# Shaping an antibody Fv against a DUF1048 protein

The starting design is an antibody Fv with no reliably modelled position on its target, a DUF1048 domain-containing protein from Bacillota. All structures and outcomes here are computed predictions, untested by experiment.

Target: MFKWYKKYREEKRDYKLYKKRIAALPEDYKTAMKAIETYLWNFAKGAGMFEILKNVLEMFENAAADNLELKAVIGDDLAEFADNLLNEYPEETWMDKQRTKLRDSIK

Starting design: VH: QVQLQESGPGLVAPSQSLSITCTVSGFLLIGYAVNWVRQPPGKGLEWLGMIGLFGPTSYNSALKSRLSISKDNSKSQVFLKMNSLHTDDTARYYCARQNGFRIAYWGQGTTVTVSS VL: DIVLTQSPASLSASVGETVTITCRASGNIGDYLAWYQQKQGKSPQLLVYYASRLADGVPSRFSGSGSGTQYSLKINSLQPDDFGSYYCQHSYSRPYTFGGGTKLEIK

Co-folded model of the target and the binder:
């Protein structure tokens, strides 16, 4: 009982903090972070995607604090960077699993 | 101008450890996974392992007890360590940057000879 | 672990011929299949990724095809510079693996 309620409050606090941290990014980093968030949630299996997004946010915060340009971090193609993220955590995305099920369903 | 360059010991005795450094330039390690691949003389490519953007590692199943991959993002360096060397570990060792679903940029490789 | 079986292990062909190299996976790899060319004494170079996409700068006489567990690399109108070794590699799951290679020789 108490552990469930405590966990719920911690997750809500984590999400609130996450949104505040995004808002505090420099504008180009903020725009990229929001675009990545929208793109990656299309592939999410569950709550594991939020941990991935928190890792990206930390990466962007550290890069911005070091005065790195956004392109130095994500390269020339945001979509390729997002694919690097999906490939890093293939177990947290449903796209490959659903495509495999579709192919296997035809006989 | 993406570049990766391996630097290793050249000659190593059996039972000792191998350490190879991959120094990268033209990109930041924080944005890319890096793979290690080796090639024994006259033989094919063998995947050794990788280190991801955020630090997680994966290894070749047959070799994982002897392998360790790490990196230092601030120094632009990736490190390969292999313990308990055998003469069969004689090979050219490559580091390579992964782009999404492909290993797109390769170093020149460094030859390591394991011999008495 | 997914095993990739390349065929043939070696192949002799003349300039101007068309050749096909095959790669068979021990399980479905979801088109996460790449092809590399390695010329004598050189590092591998990416030719094809995601089963059928040509890497930048690769001539269109190279083409990849296949799905599921069976994949092919086709080289039309062989040029002298095409001789060397060819490897398939999957990135479907960790660990990654390479095929055993195909050596393409003149004559």
């Amino acid at each position: 009982m108490f552990k469930w309620y405590k966990k719920y409050r911690e997750e809500k606090r984590d999400y609130k903090l996450y949104k505040k941290r995004i808002a505090a990014l420099p504008e180009d980093y903020k725009t990229a972070m929001k675009a990545i968030e929208t793109y990656l949630w299309n592939f999410a299996k569950g709550a594991g995607m939020f941990e991935i997004l928190k890792n990206v946010l930390e990466m962007f915060e550290n890069a911005a604090a070091d005065n790195l340009e956004l392109k130095a971090v994500i390269g020339d193609d945001l979509a390729e960077f997002a694919d690097n993220l999906l490939n890093e955590y293939p177990e947290e995305t449903w796209m490959d699993k659903q495509r495999t099920k579709l192919r296997d369903s035809i006989k | 101008q993406v570049q990766l360059q391996e630097s290793g010991p050249g000659l190593v005795a059996p039972s000792q450890s191998l350490s190879i450094t991959c120094t990268v330039s033209g990109f930041l390690l924080i944005g890319y996974a890096v793979n290690w691949v080796r090639q024994p003389p006259g033989k094919g490519l063998e995947w050794l392992g990788m280190i991801g953007l955020f630090g997680p590692t994966s290894y070749n199943s047959a070799l994982k007890s002897r392998l360790s991959i790490s990196k230092d993002n601030s120094k632009s360096q990736v490190f390969l360590k292999m313990n308990s060397l055998h003469t069969d570990d004689t090979a050219r060792y490559y580091c390579a940057r992964q782009n999404g679903f492909r290993i797109a940029y390769w170093g020149q490789g460094t030859t390591v000879t394991v011999s008495s | 672990d997914i095993v990739l079986t390349q065929s043939p292990a070696s192949l002799s062909a003349s300039v101007g011929e068309t050749v096909t190299i095959t790669c068979r996976a021990s399980g479905n790899i979801g088109d996460y299949l790449a092809w590399y060319q390695q010329k004598q004494g050189k590092s591998p170079q990416l030719l094809v990724y995601y089963a059928s996409r040509l890497a930048d700068g690769v001539p269109s006489r190279f083409s990849g095809s296949g799905s599921g567990t069976q994949y092919s690399l086709k080289i039309n109108s062989l040029q002298p510079d095409d001789f060397g070794s060819y490897y398939c590699q999957h990135s479907y799951s960790r660990p990654y693996t390479f095929g055993g290679g195909t050596k393409l020789e003149i004559k």

Antibody residues are marked HC (heavy chain) or LC (light chain), and unmarked residues belong to the target. Numbering runs sequentially along each chain. Each step mutates the parent, the best design so far, and is judged against it.

## The loops and the target's polar surface

Q: Step 1 changes HC Ile30 to Thr in CDR-H1 and LC Tyr92 to His in CDR-L3. Neither has defined contacts. What follows?

A: Predicted affinity decreases, and the starting design remains the parent. The Fv still has no settled position, so contacts cannot explain the result.

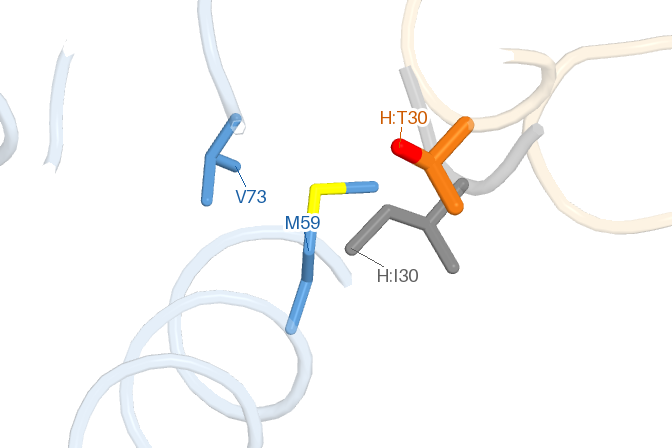
HC Ile30 to Thr with target Met59 and Val73, showing the old side chain in gray, the new in orange and the target in blue. Dashes in these pictures mark polar contacts in a single prediction; the text follows the consensus of the predictions, so the two can differ.

Q: Step 2 changes HC Pro56 to Lys in CDR-H2 and HC Gly100 to Ser in CDR-H3, again without known partners. How does it fare?

A: The modelled interface improves, and both mutations are kept. In the now defined complex, HC Lys56 lies against Tyr89 and forms a salt bridge with Glu91. HC Ser100 hydrogen-bonds to Glu80 and, through its backbone, to Asn84 and Asn87. A positive charge and a hydroxyl plausibly suit this acidic surface.

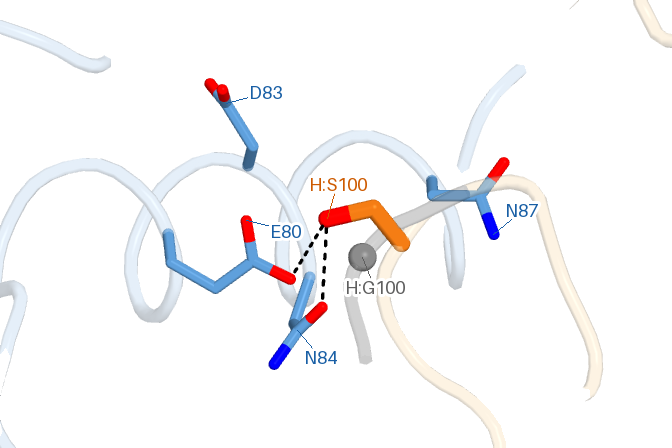
HC Gly100 to Ser with target Glu80, Asp83, Asn84 and Asn87.

Q: Step 3 changes HC Ala33 to Gln in CDR-H1 and HC Asn99 to Tyr in CDR-H3. The alanine has no lasting contact, and the asparagine grazes Glu80 and Asn84. What do larger side chains do?

A: They are predicted to boost binding and join the parent. HC Gln33 hydrogen-bonds to Asn84 and Glu88, while HC Tyr99 rests against Glu80 and Asn84 and bonds to the Phe81 backbone. Their added reach probably closes gaps along this helix.

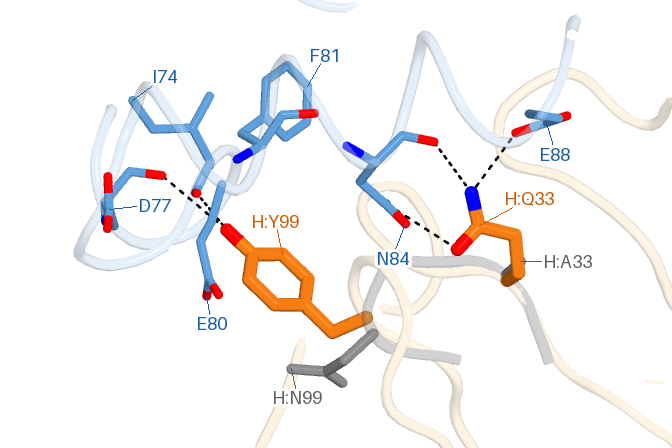
HC Asn99 to Tyr and HC Ala33 to Gln with target Glu80, Phe81, Asn84 and Glu88.

Q: HC Phe101 leans on Asn87, and the backbone of LC Gly30 in CDR-L1 bonds to Arg103. What happens when step 4 changes HC Phe101 to Arg and LC Gly30 to Asn?

A: Predicted affinity increases, and both carry forward. HC Arg101 stays against Asn87, hydrogen-bonds to it and forms a salt bridge with Asp96. LC Asn30 only brushes Asp96, Thr100 and Arg103. The new polar bonds may outweigh some lost CDR-H2 contacts, though neither mutation is tested alone.

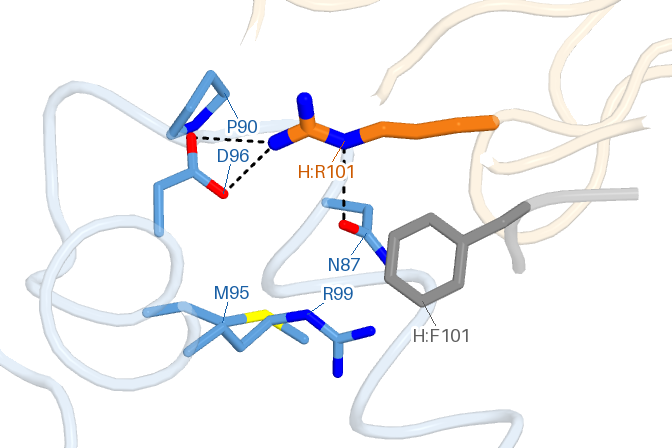
HC Phe101 to Arg with target Asn87, Asp96 and Arg99.

## The Met59 patch and the light-chain edge

Q: Step 5 changes HC Gly52 to Lys and HC Phe54 to Leu in CDR-H2. The glycine skims Glu88, while the ring nestles among Asn55, Val56, Met59, Leu85 and Tyr89. What is the effect?

A: The modelled interface deteriorates sharply, and the parent stays. The Fv can no longer be placed reliably. Leucine may underfill this largely hydrophobic patch, or lysine may need room that glycine does not.

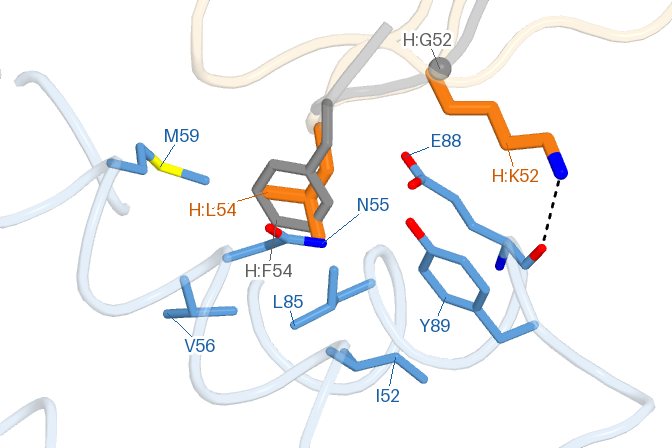
HC Phe54 to Leu and HC Gly52 to Lys with target Met59, Leu85, Glu88 and Tyr89.

Q: Step 6 changes HC Phe54 to Arg in that same patch and LC Tyr50 to Trp in CDR-L2. The tyrosine lies against Arg99 and Arg103, hydrogen-bonding to both. How does this pair do?

A: It is predicted to be very harmful and is dropped. No dependable complex emerges. Plausibly, a charge is costly among nonpolar side chains, and tryptophan cannot stand in for the tyrosine hydroxyl.

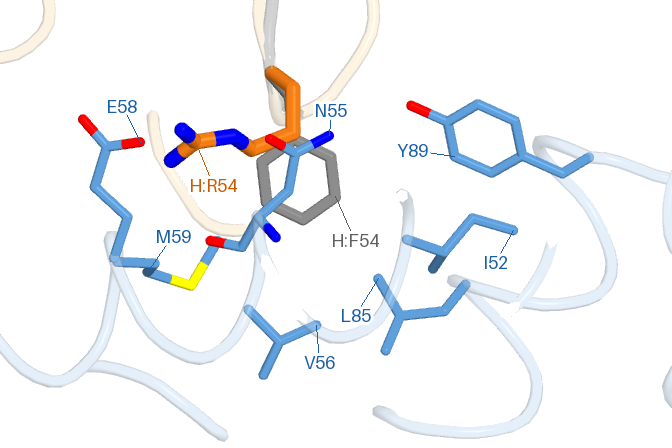
HC Phe54 to Arg, overlaid on the parent's pose, with target Val56, Met59, Leu85 and Tyr89.

Q: In CDR-L1, LC Asp31 forms a salt bridge with Arg103 and LC Tyr32 hydrogen-bonds to Asp96. What comes of step 7, LC Asp31 to Trp and LC Tyr32 to Arg?

A: Predicted affinity decreases steeply, so neither is kept. LC Trp31 touches Arg103 without pairing its charge. LC Arg32 gains a salt bridge to Asp96 as HC Arg101 loses its own, and it sits near Arg99, where repulsion may offset the gain.

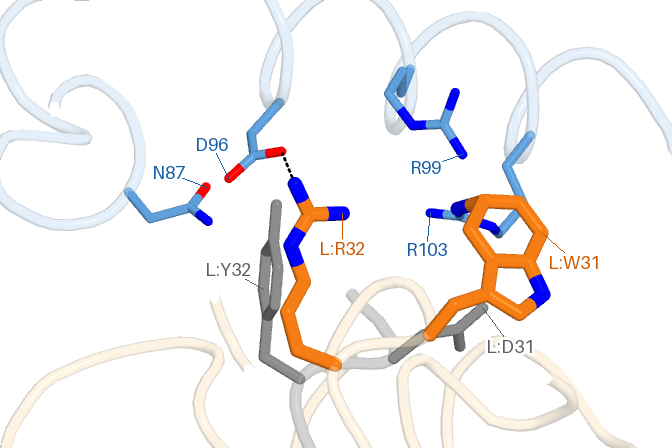
LC Tyr32 to Arg and LC Asp31 to Trp with target Asp96, Arg99 and Arg103.

## Along the Glu80 to Glu88 helix

Q: Step 8 changes HC Gly31 to Tyr and HC Tyr99 to Val. The glycine backbone bonds to Asn84, while HC Tyr99 covers Glu80 and Asn84 and bonds to the backbones of Glu80 and Phe81. What results?

A: The pair is expected to hurt badly and is discarded. The Fv loses its defined position, perhaps because a ring crowds CDR-H1 or because valine cannot reach and bond to the helix.

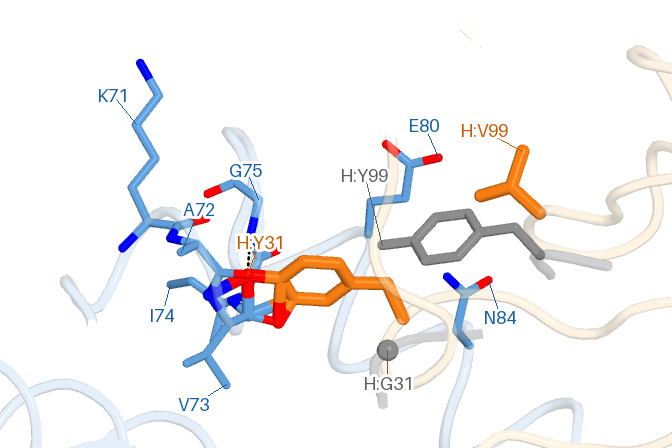
HC Gly31 to Tyr and HC Tyr99 to Val with target Val73, Glu80 and Asn84.

Q: Step 9 changes HC Tyr99 to Lys beside Glu80 and LC Asp31 to Trp beside Arg103. How does the interface respond?

A: These mutations are predicted to diminish binding greatly, and the parent stands. HC Lys99 forms a salt bridge with Glu80 but lacks the bonds to the target backbone, and LC Trp31 merely grazes Asp104. The new charge pair apparently cannot replace what is lost.

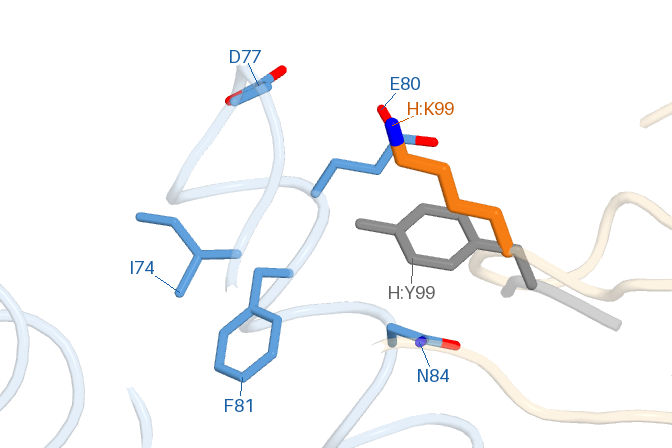
HC Tyr99 to Lys with target Asp77, Glu80, Phe81 and Asn84.

Q: Step 10 changes HC Gly31 to Val and HC Ser100 to Ala. Both old residues bond to Asn84 through their backbones. Do the side chains matter?

A: Predicted affinity decreases, and the pair is set aside. Both backbone bonds survive and HC Val31 meets Val73, but HC Leu53 leaves Met59 and HC Arg101 loses its hydrogen bond to Asn87. The added branching or missing hydroxyl may shift the loops.

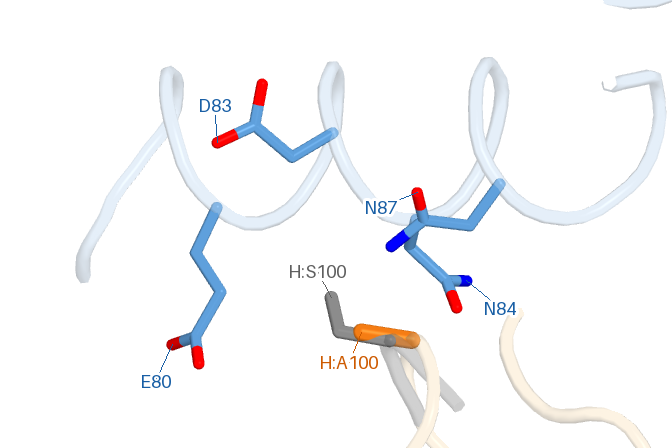
HC Ser100 to Ala with target Glu80, Asp83, Asn84 and Asn87.

Q: Step 11 changes HC Arg101 to Leu and LC Asp31 to Glu. The arginine bonds to Asn87 and Asp96, and the aspartate pairs with Arg103. What is predicted?

A: The modelled interface deteriorates, leaving the parent in place. HC Leu101 still rests on Asn87 but makes no polar bonds, and LC Glu31 hardly meets Arg103. Either loss could contribute, and keeping a charge does not guarantee keeping its salt bridge.

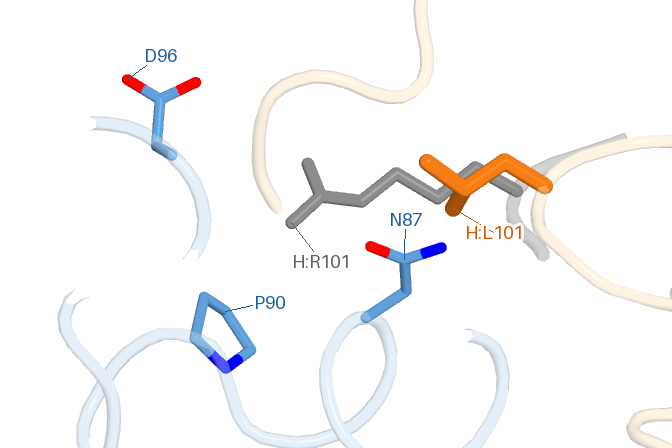
HC Arg101 to Leu with target Asn87, Pro90 and Asp96.

Q: Step 12 changes only HC Leu53 to Val. The leucine touches Met59, and its backbone bonds to Glu88. What does shortening it do?

A: The mutation is predicted to be helpful and enters the parent. HC Val53 keeps the backbone bond and sits against Leu85 instead of Met59. A compact, branched side chain probably fits more comfortably beside this helix.

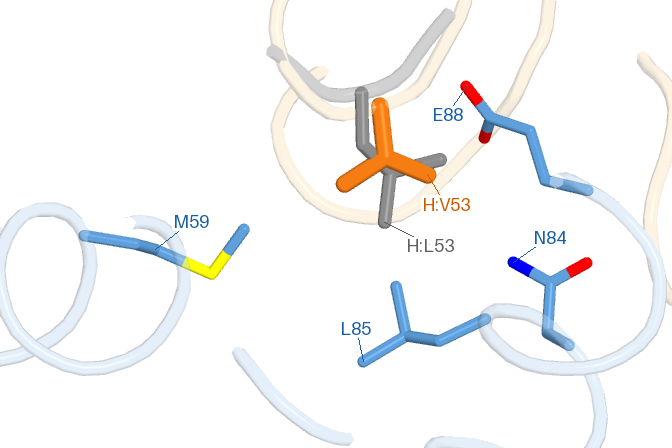
HC Leu53 to Val with target Met59, Leu85 and Glu88.

## Around Val73 and across to Asp96

Q: Step 13 changes HC Leu28 to Phe, HC Gly31 to Pro, HC Phe54 to Thr and HC Ser100 to Gly. The leucine touches Ala72, the phenylalanine fills the Met59 patch, and the others bond to Asn84. What happens?

A: Predicted affinity decreases markedly, and all are rejected. With no trustworthy complex, the cause is unclear, though removing the CDR-H2 ring and constraining CDR-H1 with proline are reasonable suspects.

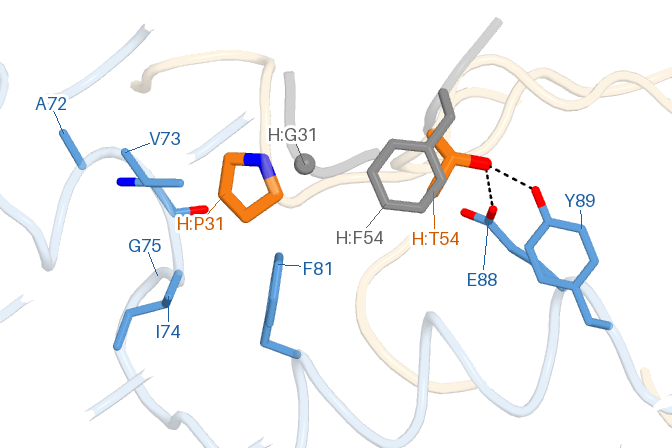
HC Phe54 to Thr and HC Gly31 to Pro with target Val73, Phe81, Glu88 and Tyr89.

Q: Step 14 changes HC Ile30 to Phe, HC Gly31 to Ala, LC Asp31 to Ser and LC Arg94 to Asn. The isoleucine touches Met59 and Val73, while the others bond to Asn84, Arg103 and the Glu88 backbone, respectively. How does the set fare?

A: It is expected to help and becomes the parent. HC Phe30 spans Met59, Leu68 and Val73, and HC Leu28 gains Leu68 and Val73. HC Ala31 makes only glancing contacts, and neither new LC residue holds the target. Broader hydrophobic packing seems to outweigh the lost polar bonds, although no mutation is isolated.

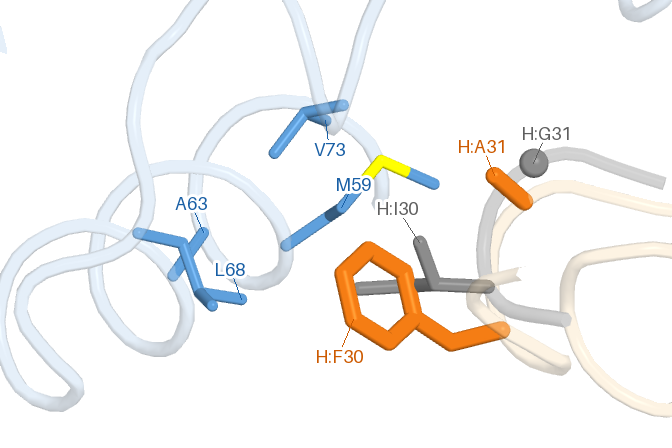
HC Ile30 to Phe and HC Gly31 to Ala with target Met59, Ala63, Leu68 and Val73.

Q: Step 15 changes HC Leu28 to Ser, HC Phe30 to Ile, HC Val34 to Asn and HC Val53 to Ile. The first two cover Leu68 and Val73, HC Val34 has no regular partner, and HC Val53 meets Leu85 and Glu88. What follows?

A: The modelled interface deteriorates severely, so the parent is retained. HC Ser28 just skims Ala72, HC Ile30 keeps only Met59, and HC Ile53 only its backbone bond to Glu88. Lost hydrophobic packing is a likely cause, though HC Asn34, still off the target, could act indirectly.

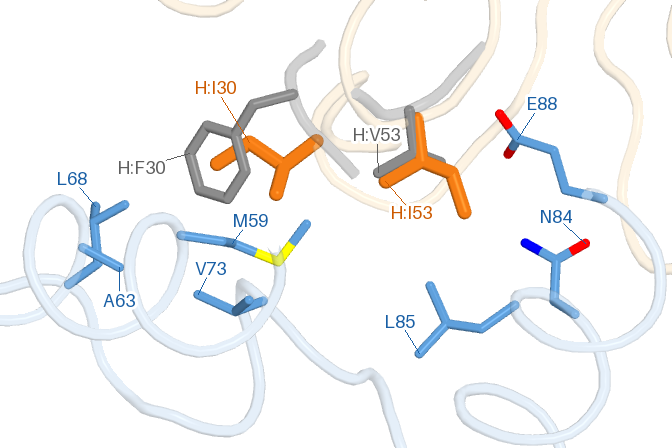
HC Val53 to Ile and HC Phe30 to Ile with target Met59, Leu68, Val73 and Leu85.

Q: Step 16 changes HC Phe30 to Val and HC Phe54 to Trp. Both old rings touch Met59 and its hydrophobic neighbours. What comes of shrinking one and enlarging the other?

A: The combination is predicted to diminish binding strongly and is not kept. HC Val30 scarcely reaches Met59. HC Trp54 retains the old partners and adds Ile52, but HC Lys56 leaves Tyr89. The larger ring apparently cannot compensate for the lost packing, and may itself fit awkwardly.

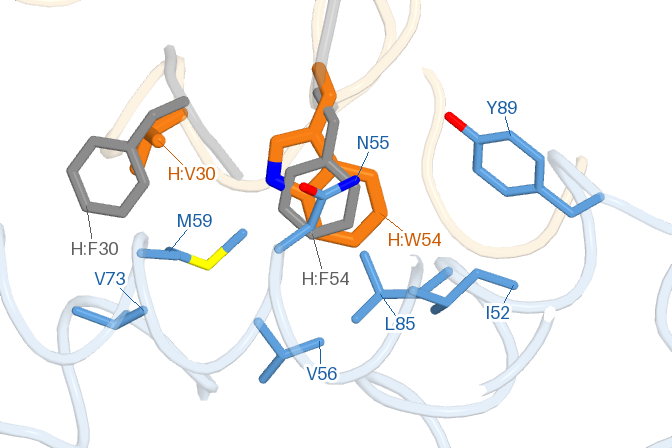
HC Phe54 to Trp and HC Phe30 to Val with target Ile52, Met59, Val73 and Tyr89.

Q: HC Arg102 forms a salt bridge with Glu80, and LC Tyr32 hydrogen-bonds to Asp96. What happens in step 17, HC Arg102 to Lys and LC Tyr32 to Asp?

A: The pair is predicted to be roughly harmless but brings no gain, so the parent stays. HC Lys102 only brushes Glu80, LC Asp32 has no stable contact, and HC Arg101 loses its bridge to Asp96. These polar links may contribute little on balance.

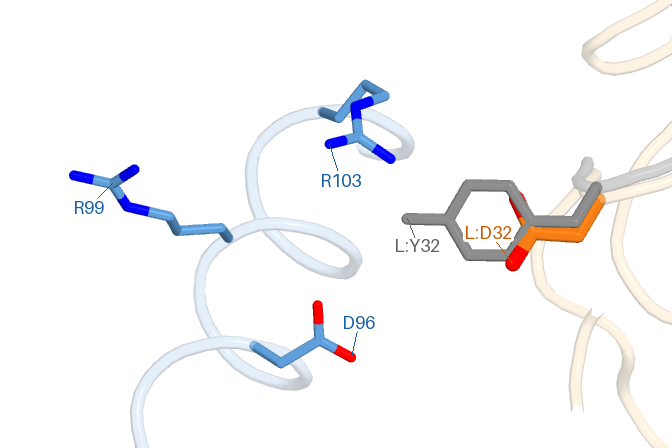
LC Tyr32 to Asp with target Asp96, Arg99 and Arg103.

## The whole interface

The best design comes from step 14 and also carries the mutations of steps 2, 3, 4 and 12. Its modelled interface is confidently placed and far better than that of the start.

Final design: VH: QVQLQESGPGLVAPSQSLSITCTVSGFLLFAYQVNWVRQPPGKGLEWLGMIGVFGKTSYNSALKSRLSISKDNSKSQVFLKMNSLHTDDTARYYCARQYSRRIAYWGQGTTVTVSS VL: DIVLTQSPASLSASVGETVTITCRASGNINSYLAWYQQKQGKSPQLLVYYASRLADGVPSRFSGSGSGTQYSLKINSLQPDDFGSYYCQHSYSNPYTFGGGTKLEIK

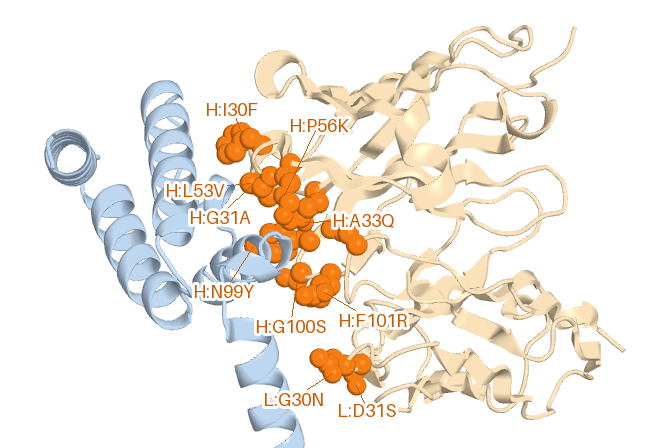
The final complex, with the target pale blue, the antibody pale orange and side chains that differ from the start as orange spheres.

The predictions favor an interface carried by the heavy chain. The target's hydrophobic surface takes phenylalanine at HC 30 and HC 54 around Met59, leucine at HC 28 against Leu68, Ala72 and Val73, and a compact valine at HC 53 against Leu85.

Along the acidic helix, they favor hydrogen bonding from HC Gln33, HC Tyr99 and HC Ser100, flanked by positive side chains at HC 56 near Glu91 and HC 101 near Asn87 and Asp96. Individual salt bridges to Glu80, Asp96 and Arg103 appear more dispensable.

The predictions disfavor shrinking HC Leu28 or HC Phe30, replacing HC Phe54 or HC Tyr99, going beyond alanine in size at HC 31, and placing tryptophan at LC 31. Only the HC Val53 preference rests on a lone mutation; the rest are inferred from combinations.